# Designing a nanobody against a BrnT family toxin

The target is a BrnT family toxin from Luteibacter: MAIHFEWDETKALANKAKHGVSFRSALAVFLDAHALDRHDKGDHTEDRFVTLGLVQGYLLVVVYTLRHDAVRLISAREATRHEAIPYWKHRSIHARP

The starting nanobody, numbered sequentially rather than by an antibody scheme: DVQLVESGGGLVQPGGSLRLSCAASESIIRRNNMAWYRQGPGEQRELVAVIFLYGFTVYADSVKGRFTISRDNAKNMVYLLMSNLRPEDTAVYYCNRRGGSPWGQGTQVTVSS

Backbone model:
Amino acid sequence: MAIHFEWDETKALANKAKHGVSFRSALAVFLDAHALDRHDKGDHTEDRFVTLGLVQGYLLVVVYTLRHDAVRLISAREATRHEAIPYWKHRSIHARP
Amino acid sequence: DVQLVESGGGLVQPGGSLRLSCAASESIIRRNNMAWYRQGPGEQRELVAVIFLYGFTVYADSVKGRFTISRDNAKNMVYLLMSNLRPEDTAVYYCNRRGGSPWGQGTQVTVSS
Repeated sequence: MAIHFEWDETKALANKAKHGVSFRSALAVFLDAHALDRHDKGDHTEDRFVTLGLVQGYLLVVVYTLRHDAVRLISAREATRHEAIPYWKHRSIHARP
Repeated sequence: DVQLVESGGGLVQPGGSLRLSCAASESIIRRNNMAWYRQGPGEQRELVAVIFLYGFTVYADSVKGRFTISRDNAKNMVYLLMSNLRPEDTAVYYCNRRGGSPWGQGTQVTVSS
């Protein structure tokens, strides 16, 4: 199944400089079956979505938009301690014993 | 408010097939990555499959190659096609958005010879 991902390279460089996370490495967040999703309705120009998921032992917050046939990355950063609480709580409830 | 209705379960022999259905409101189906979960007797609920808004799918290792999740936005439905069923697949199956509540009542799948 082909997945079309895109981003603005200038924004990707700024994000890496600010947060230490490359957009290419952040793509793995979409493979975390235990990731949590949120819809962000704060902007009238387009809807934004947030996925909180585990990548190589790091919990990331990835913000993206949906285009017709693509996922467009907007930002990626490590989750704060407060943000991590619901991820591990949800995973402990739904993971096999 | 949020209403998730699972259906399509039943009793089936090993090796058989079933298609589960998940009906929900348009706002749920069209705006969320959707998932199927299952809960076996005495077990915690586990993730089975996810379908993303853009059509990408992810499966638990135990069901890869046997189960297929799909979405029909026009009908506000999510499906789980289960093939080559095994006794270990016996569980109540639930659909939901990831991280969502409340849960529906689920649909029972029983695989028994």

Every structure and binding outcome here is a computed prediction, not a measurement.

## The CDR loops

The modeled complex suggests that N33->F loosens binding relative to the starting nanobody, our initial reference. In CDR1, N33 lies against target D37 and hydrogen-bonds to it. Phenylalanine cannot make that bond, which may be why the variant has no reliable placement on the target.

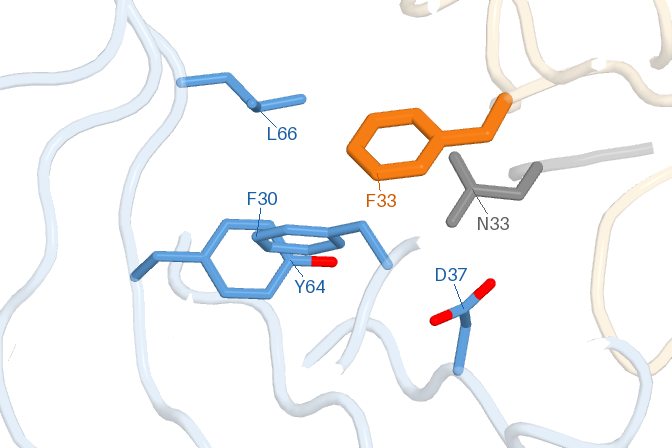
N33->F near target D37 and Y64, with the old side chain gray, the new one orange and target residues blue. The close-ups each come from a single predicted structure, whose polar contacts are dashed; the text follows the consensus of the predictions, so the two can differ.

The predicted effect of V50->R on affinity is detrimental. This CDR2 valine only grazes target A33, and with arginine the model cannot settle on a binding mode. A long, charged side chain may be hard to accommodate there.

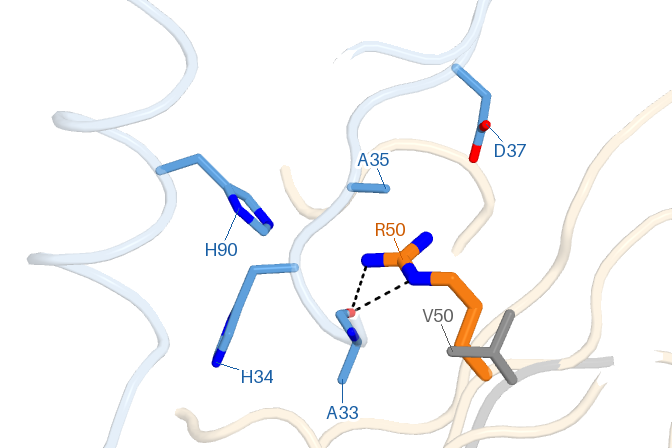
V50->R near target A33, H34 and A35.

The R98->Q variant's predicted affinity sinks below the reference. From CDR3, R98 hydrogen-bonds to the target backbone at D32, A33 and A35 and forms a salt bridge with target D37. Shorter and uncharged, glutamine seems unable to sustain that network, and no convincing complex emerges.

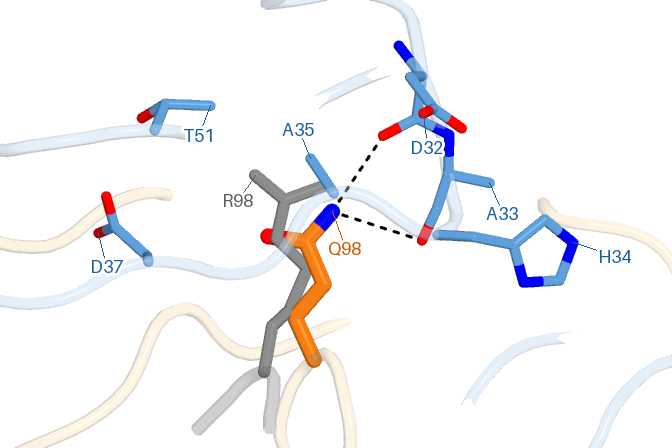
R98->Q with target D32, A33, A35 and D37.

With N33->V, predicted binding goes down. Valine is much smaller than phenylalanine, yet the docking is again uncertain. That points to the missing hydrogen bond with target D37 rather than to bulk alone.

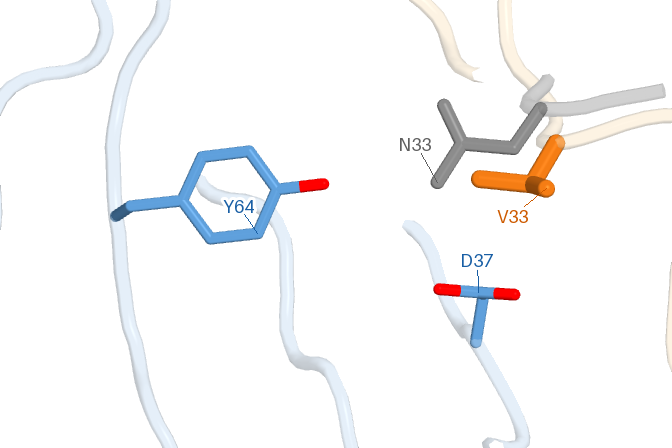
N33->V beside target D37 and Y64.

## CDR2 and its neighboring loops

Modeling suggests that G55->L + T57->W weakens binding. Both sit in CDR2, where G55 brushes target M1 and T57 has no consistent partner. The variant cannot be placed with confidence, and such sparse contacts do not explain why or single out either mutation.

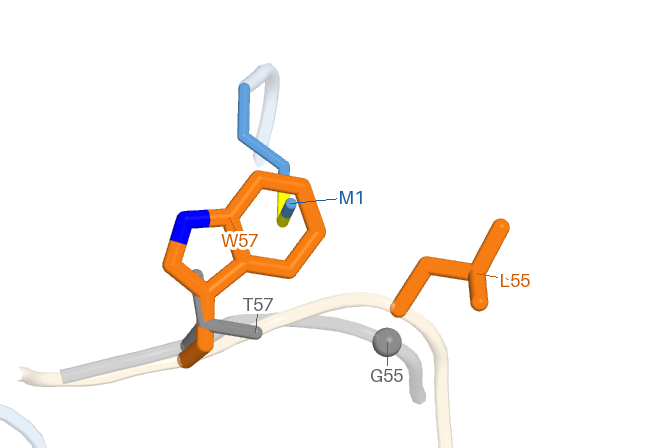
G55->L + T57->W near target M1, with the variant laid onto the earlier design's pose.

The expected effect of Y54->W + G99->L is strongly beneficial, and this variant becomes the reference. In CDR2, Y54 rests against target I3 and V71. Tryptophan keeps those contacts and adds target F30, Y64 and L66, so its larger ring appears to cover this hydrophobic patch more fully. In CDR3, G99 skims target L36 and H90, while leucine only skims D37.

Elsewhere, binder Y37 gains a hydrogen bond to target H90, and binder F56 trades target I3 for F30. The contacts point toward tryptophan, but this variant alone cannot divide the credit.

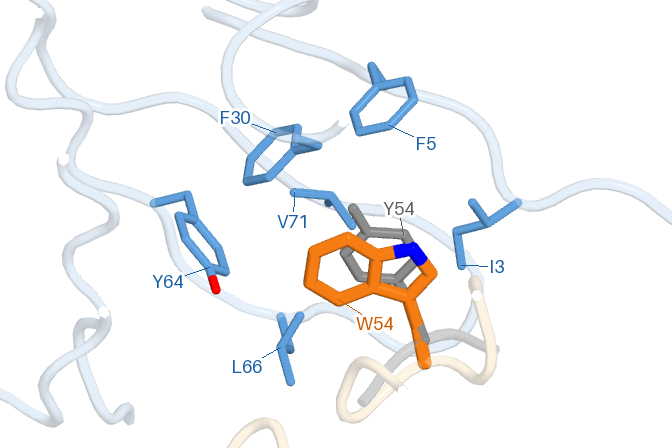
Y54->W among target I3, F30, Y64, L66 and V71.

The N32->Y variant's computed affinity falls far below the reference. In CDR1, tyrosine reaches target H39, where asparagine has no steady contact. However, the framework loses hydrogen bonds from Y37 to target H90 and from L47 to the backbone of target H94. The new ring may disturb how the whole nanobody sits.

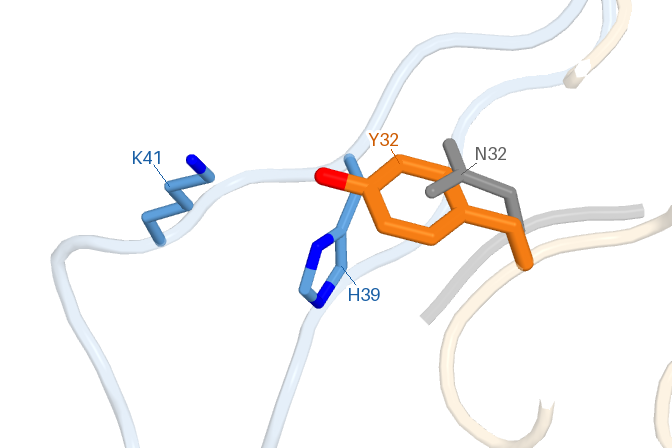
N32->Y near target H39 and K41.

Binding is expected to drop with W54->K + L99->G. Lysine retains only target L66 from tryptophan's patch, while glycine lightly touches target A35, L36 and H90. The nanobody shifts, bringing its F52 against target Y64 and L66 but costing its Y37 the hydrogen bond to H90. A flexible, charged chain is plausibly a poor substitute for a broad ring, though the two mutations are not separated here.

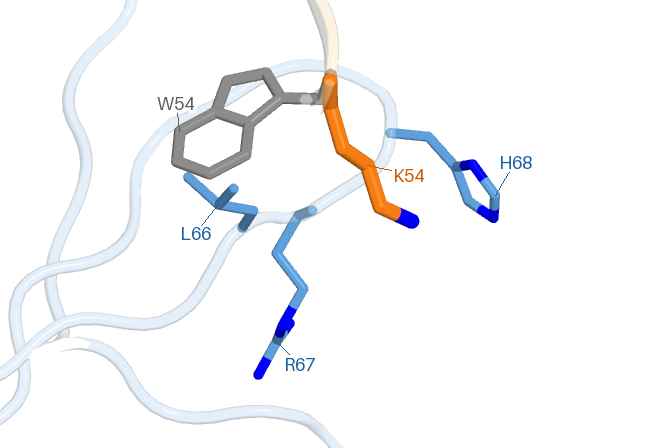
W54->K near target L66, R67 and H68, with the old binder laid onto the new pose.

## Polar contacts around target D37

The model suggests that N33->L greatly loosens binding. In the current reference, N33 hydrogen-bonds to target Y64 as well as D37. Leucine is similar in size but has no polar group, and the complex becomes ill-defined, again implicating the amide's hydrogen bonds.

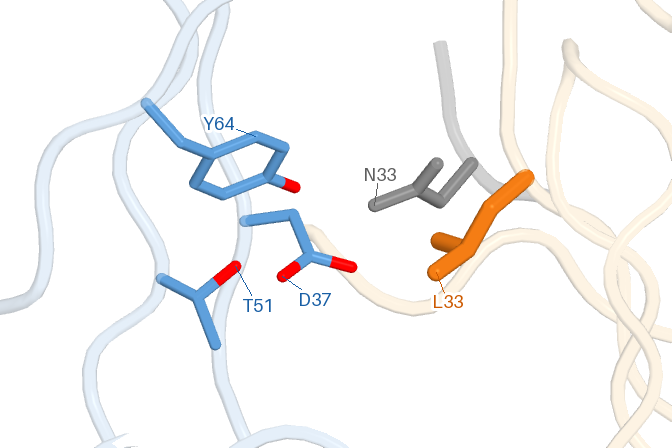
N33->L with target D37, T51 and Y64.

Tried on this reference, R98->Q has a strongly detrimental predicted effect. Arginine still ties the target backbone at D32, A33 and A35 to a salt bridge with D37, and glutamine again yields no dependable structure. The broader hydrophobic contact of binder W54 apparently cannot compensate.

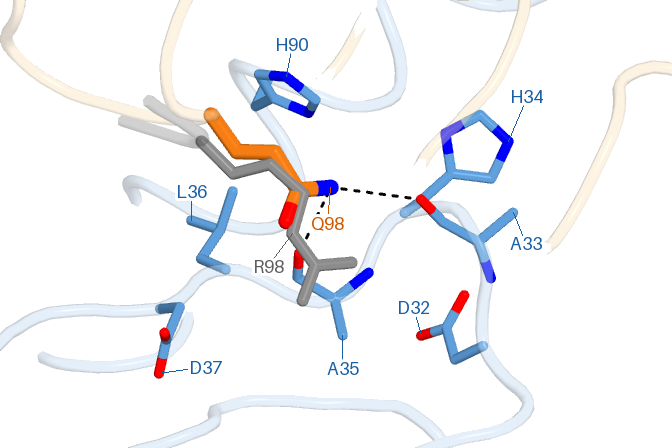
R98->Q with target D32, A33, A35, L36 and D37.

## The aromatic side chains of CDR2

The F56->P variant is predicted to have much lower affinity than the reference. F56 lies across target F30 and L31, while proline makes no lasting contact. The salt bridge from binder E46 to target R96 also disappears. Losing the ring's hydrophobic surface is a likely cause, and proline may strain the loop too.

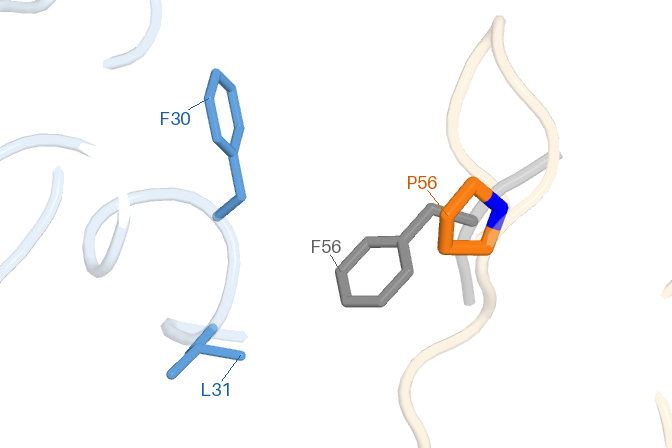
F56->P beside target F30 and L31.

With F56->G, predicted binding goes down sharply. Glycine also leaves target F30 and L31 untouched, and binder Y37 loses its hold on target H90 and H94. Since rigid and flexible replacements fare alike, the missing ring is the simplest explanation.

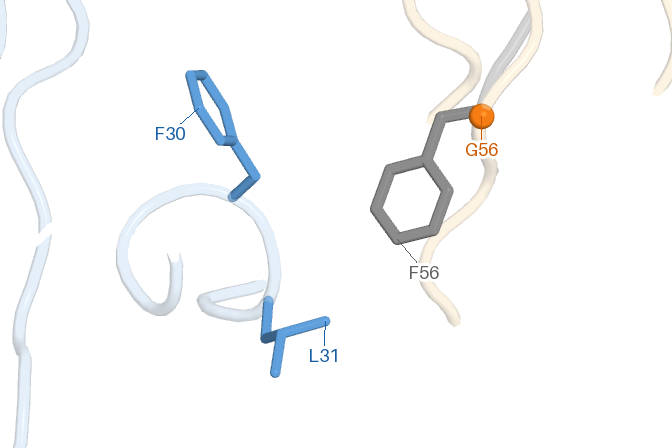
F56->G beside target F30 and L31.

The calculations suggest that W54->Y weakens binding considerably. This restores the original tyrosine while keeping L99, and the model no longer finds a trustworthy fit. That isolates tryptophan's contribution, presumably its wider reach across target I3, F30, Y64, L66 and V71.

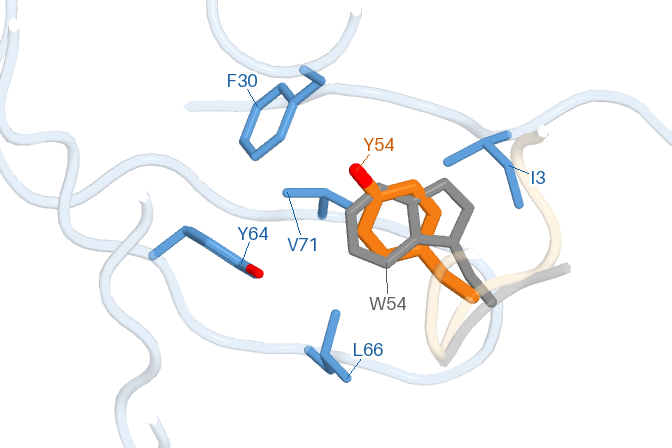
W54->Y among target I3, F30, Y64, L66 and V71.

The computed effect of N33->W + F52->Y is strongly detrimental. In the reference, N33 bonds to target D37 and Y64, and F52 leans on target F30. The variant's position is unresolved. Earlier results make the loss of asparagine a suspect, but the pair says little about tyrosine by itself.

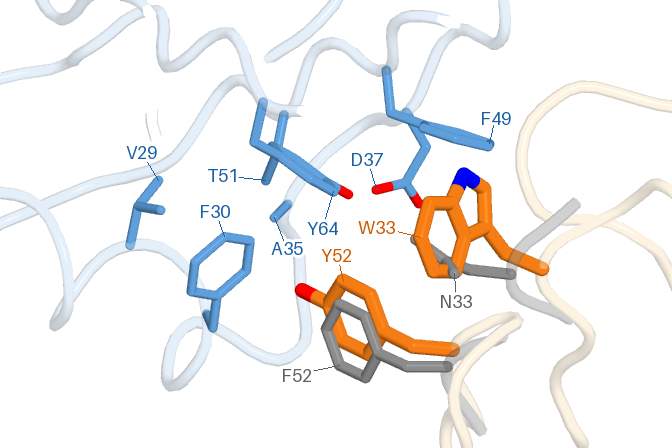
N33->W + F52->Y near target F30, D37, F49 and Y64.

The W54->F + R98->L variant's affinity is expected to drop well below the reference. Phenylalanine offers the hydrophobic patch a smaller ring, and leucine can reproduce neither arginine's side-chain hydrogen bonds nor its salt bridge to target D37. No credible arrangement appears, and either mutation could be responsible.

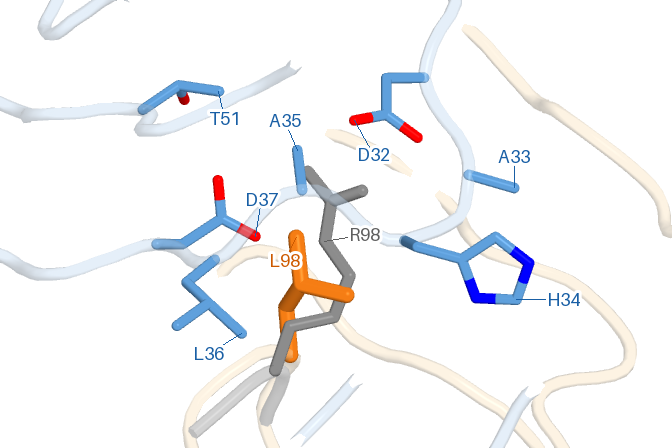
R98->L near target D32, A33, A35 and D37, with the variant laid onto the earlier design's pose.

## Positions in CDR3 and CDR2

With L99->G, predicted binding goes up, and the variant becomes the reference. Leucine's faint contact with target D37 gives way to glycine's faint contacts with L36 and H90, and binder R98 nestles less closely against D37. These changes do not explain the gain, though glycine may give CDR3 more freedom. The result does assign the earlier large improvement to W54, which is carried forward.

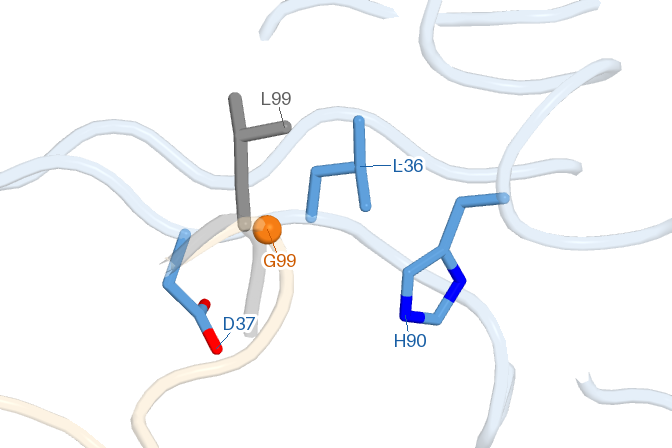
L99->G near target L36, D37 and H90.

The modeling suggests that W54->P loosens binding substantially. Proline has little surface to offer the patch around target I3, F30 and V71, and it constrains the CDR2 backbone. Either could explain why no well-defined complex results.

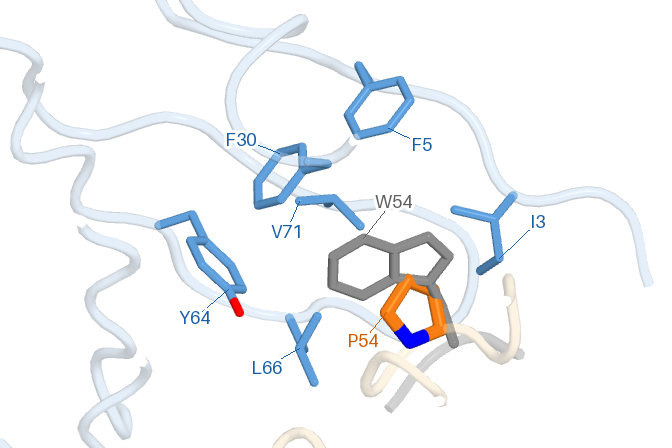
W54->P near target I3, F30, Y64, L66 and V71, with the variant laid onto the earlier design's pose.

The predicted effect of F52->Y alone is beneficial, making this the new reference. Tyrosine preserves the ring contact with target F30 and adds a hydrogen bond to that residue's backbone, probably through its hydroxyl. Nearby, binder V50 settles against target A33 and binder V58 against L31. This suggests that N33->W drove the loss when the two were paired.

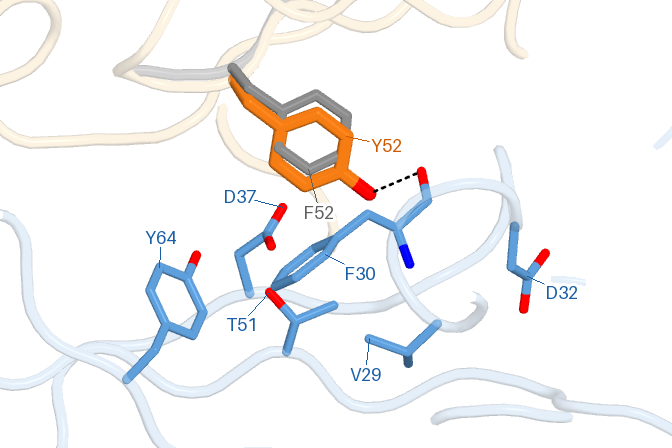
F52->Y beside target V29, F30 and D32.

The Y52->H + L53->F variant's modeled affinity sinks below the reference. Histidine still touches target F30 but loses the backbone hydrogen bond, while phenylalanine meets the same target residues as leucine, F49 and L66. Binder W54 gains contact with target F5 and a hydrogen bond to Y64, but binder N33 loses its own bond to Y64. The lost hydrogen bonds may outweigh the gains, although neither mutation is tested alone.

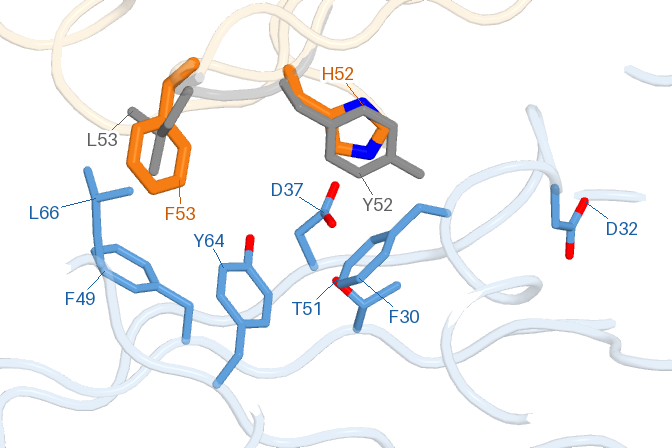
Y52->H + L53->F near target F30, F49, Y64 and L66.

## The interface as a whole

The best design carries F52->Y + Y54->W. Its modeled interface is confident, and it is predicted to bind far better than the starting nanobody.

Its sequence is: DVQLVESGGGLVQPGGSLRLSCAASESIIRRNNMAWYRQGPGEQRELVAVIYLWGFTVYADSVKGRFTISRDNAKNMVYLLMSNLRPEDTAVYYCNRRGGSPWGQGTQVTVSS

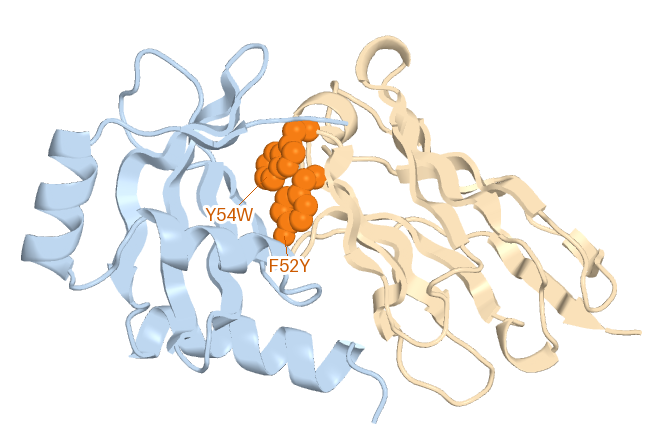
The whole final complex, with the target pale blue, the binder pale orange and side chains that differ from the start as orange spheres.

The predictions favor a binder that covers the target's hydrophobic surface with CDR2 rings. That means tryptophan at position 54 for target I3, F30, Y64, L66 and V71, phenylalanine at 56 for F30 and L31, and tyrosine at 52 to hydrogen-bond with the F30 backbone. Binder L53, V50 and V58 add nonpolar contacts around them.

Around target D37, the predictions favor specific polar partners: asparagine at binder position 33, and arginine at 98 for both the salt bridge and the nearby target backbone. Binder R31 also pairs with target D47, and framework residues Y37 and E46 engage target H90 and R96, though none of these is mutated here.

The models disfavor hydrophobic replacements at binder position 33, loss of the charge at 98, and smaller side chains at 54 or 56. Added bulk is no general remedy either: tyrosine at 32, arginine at 50 and leucine at 99 are each predicted to bind less well than the smaller residues they replace.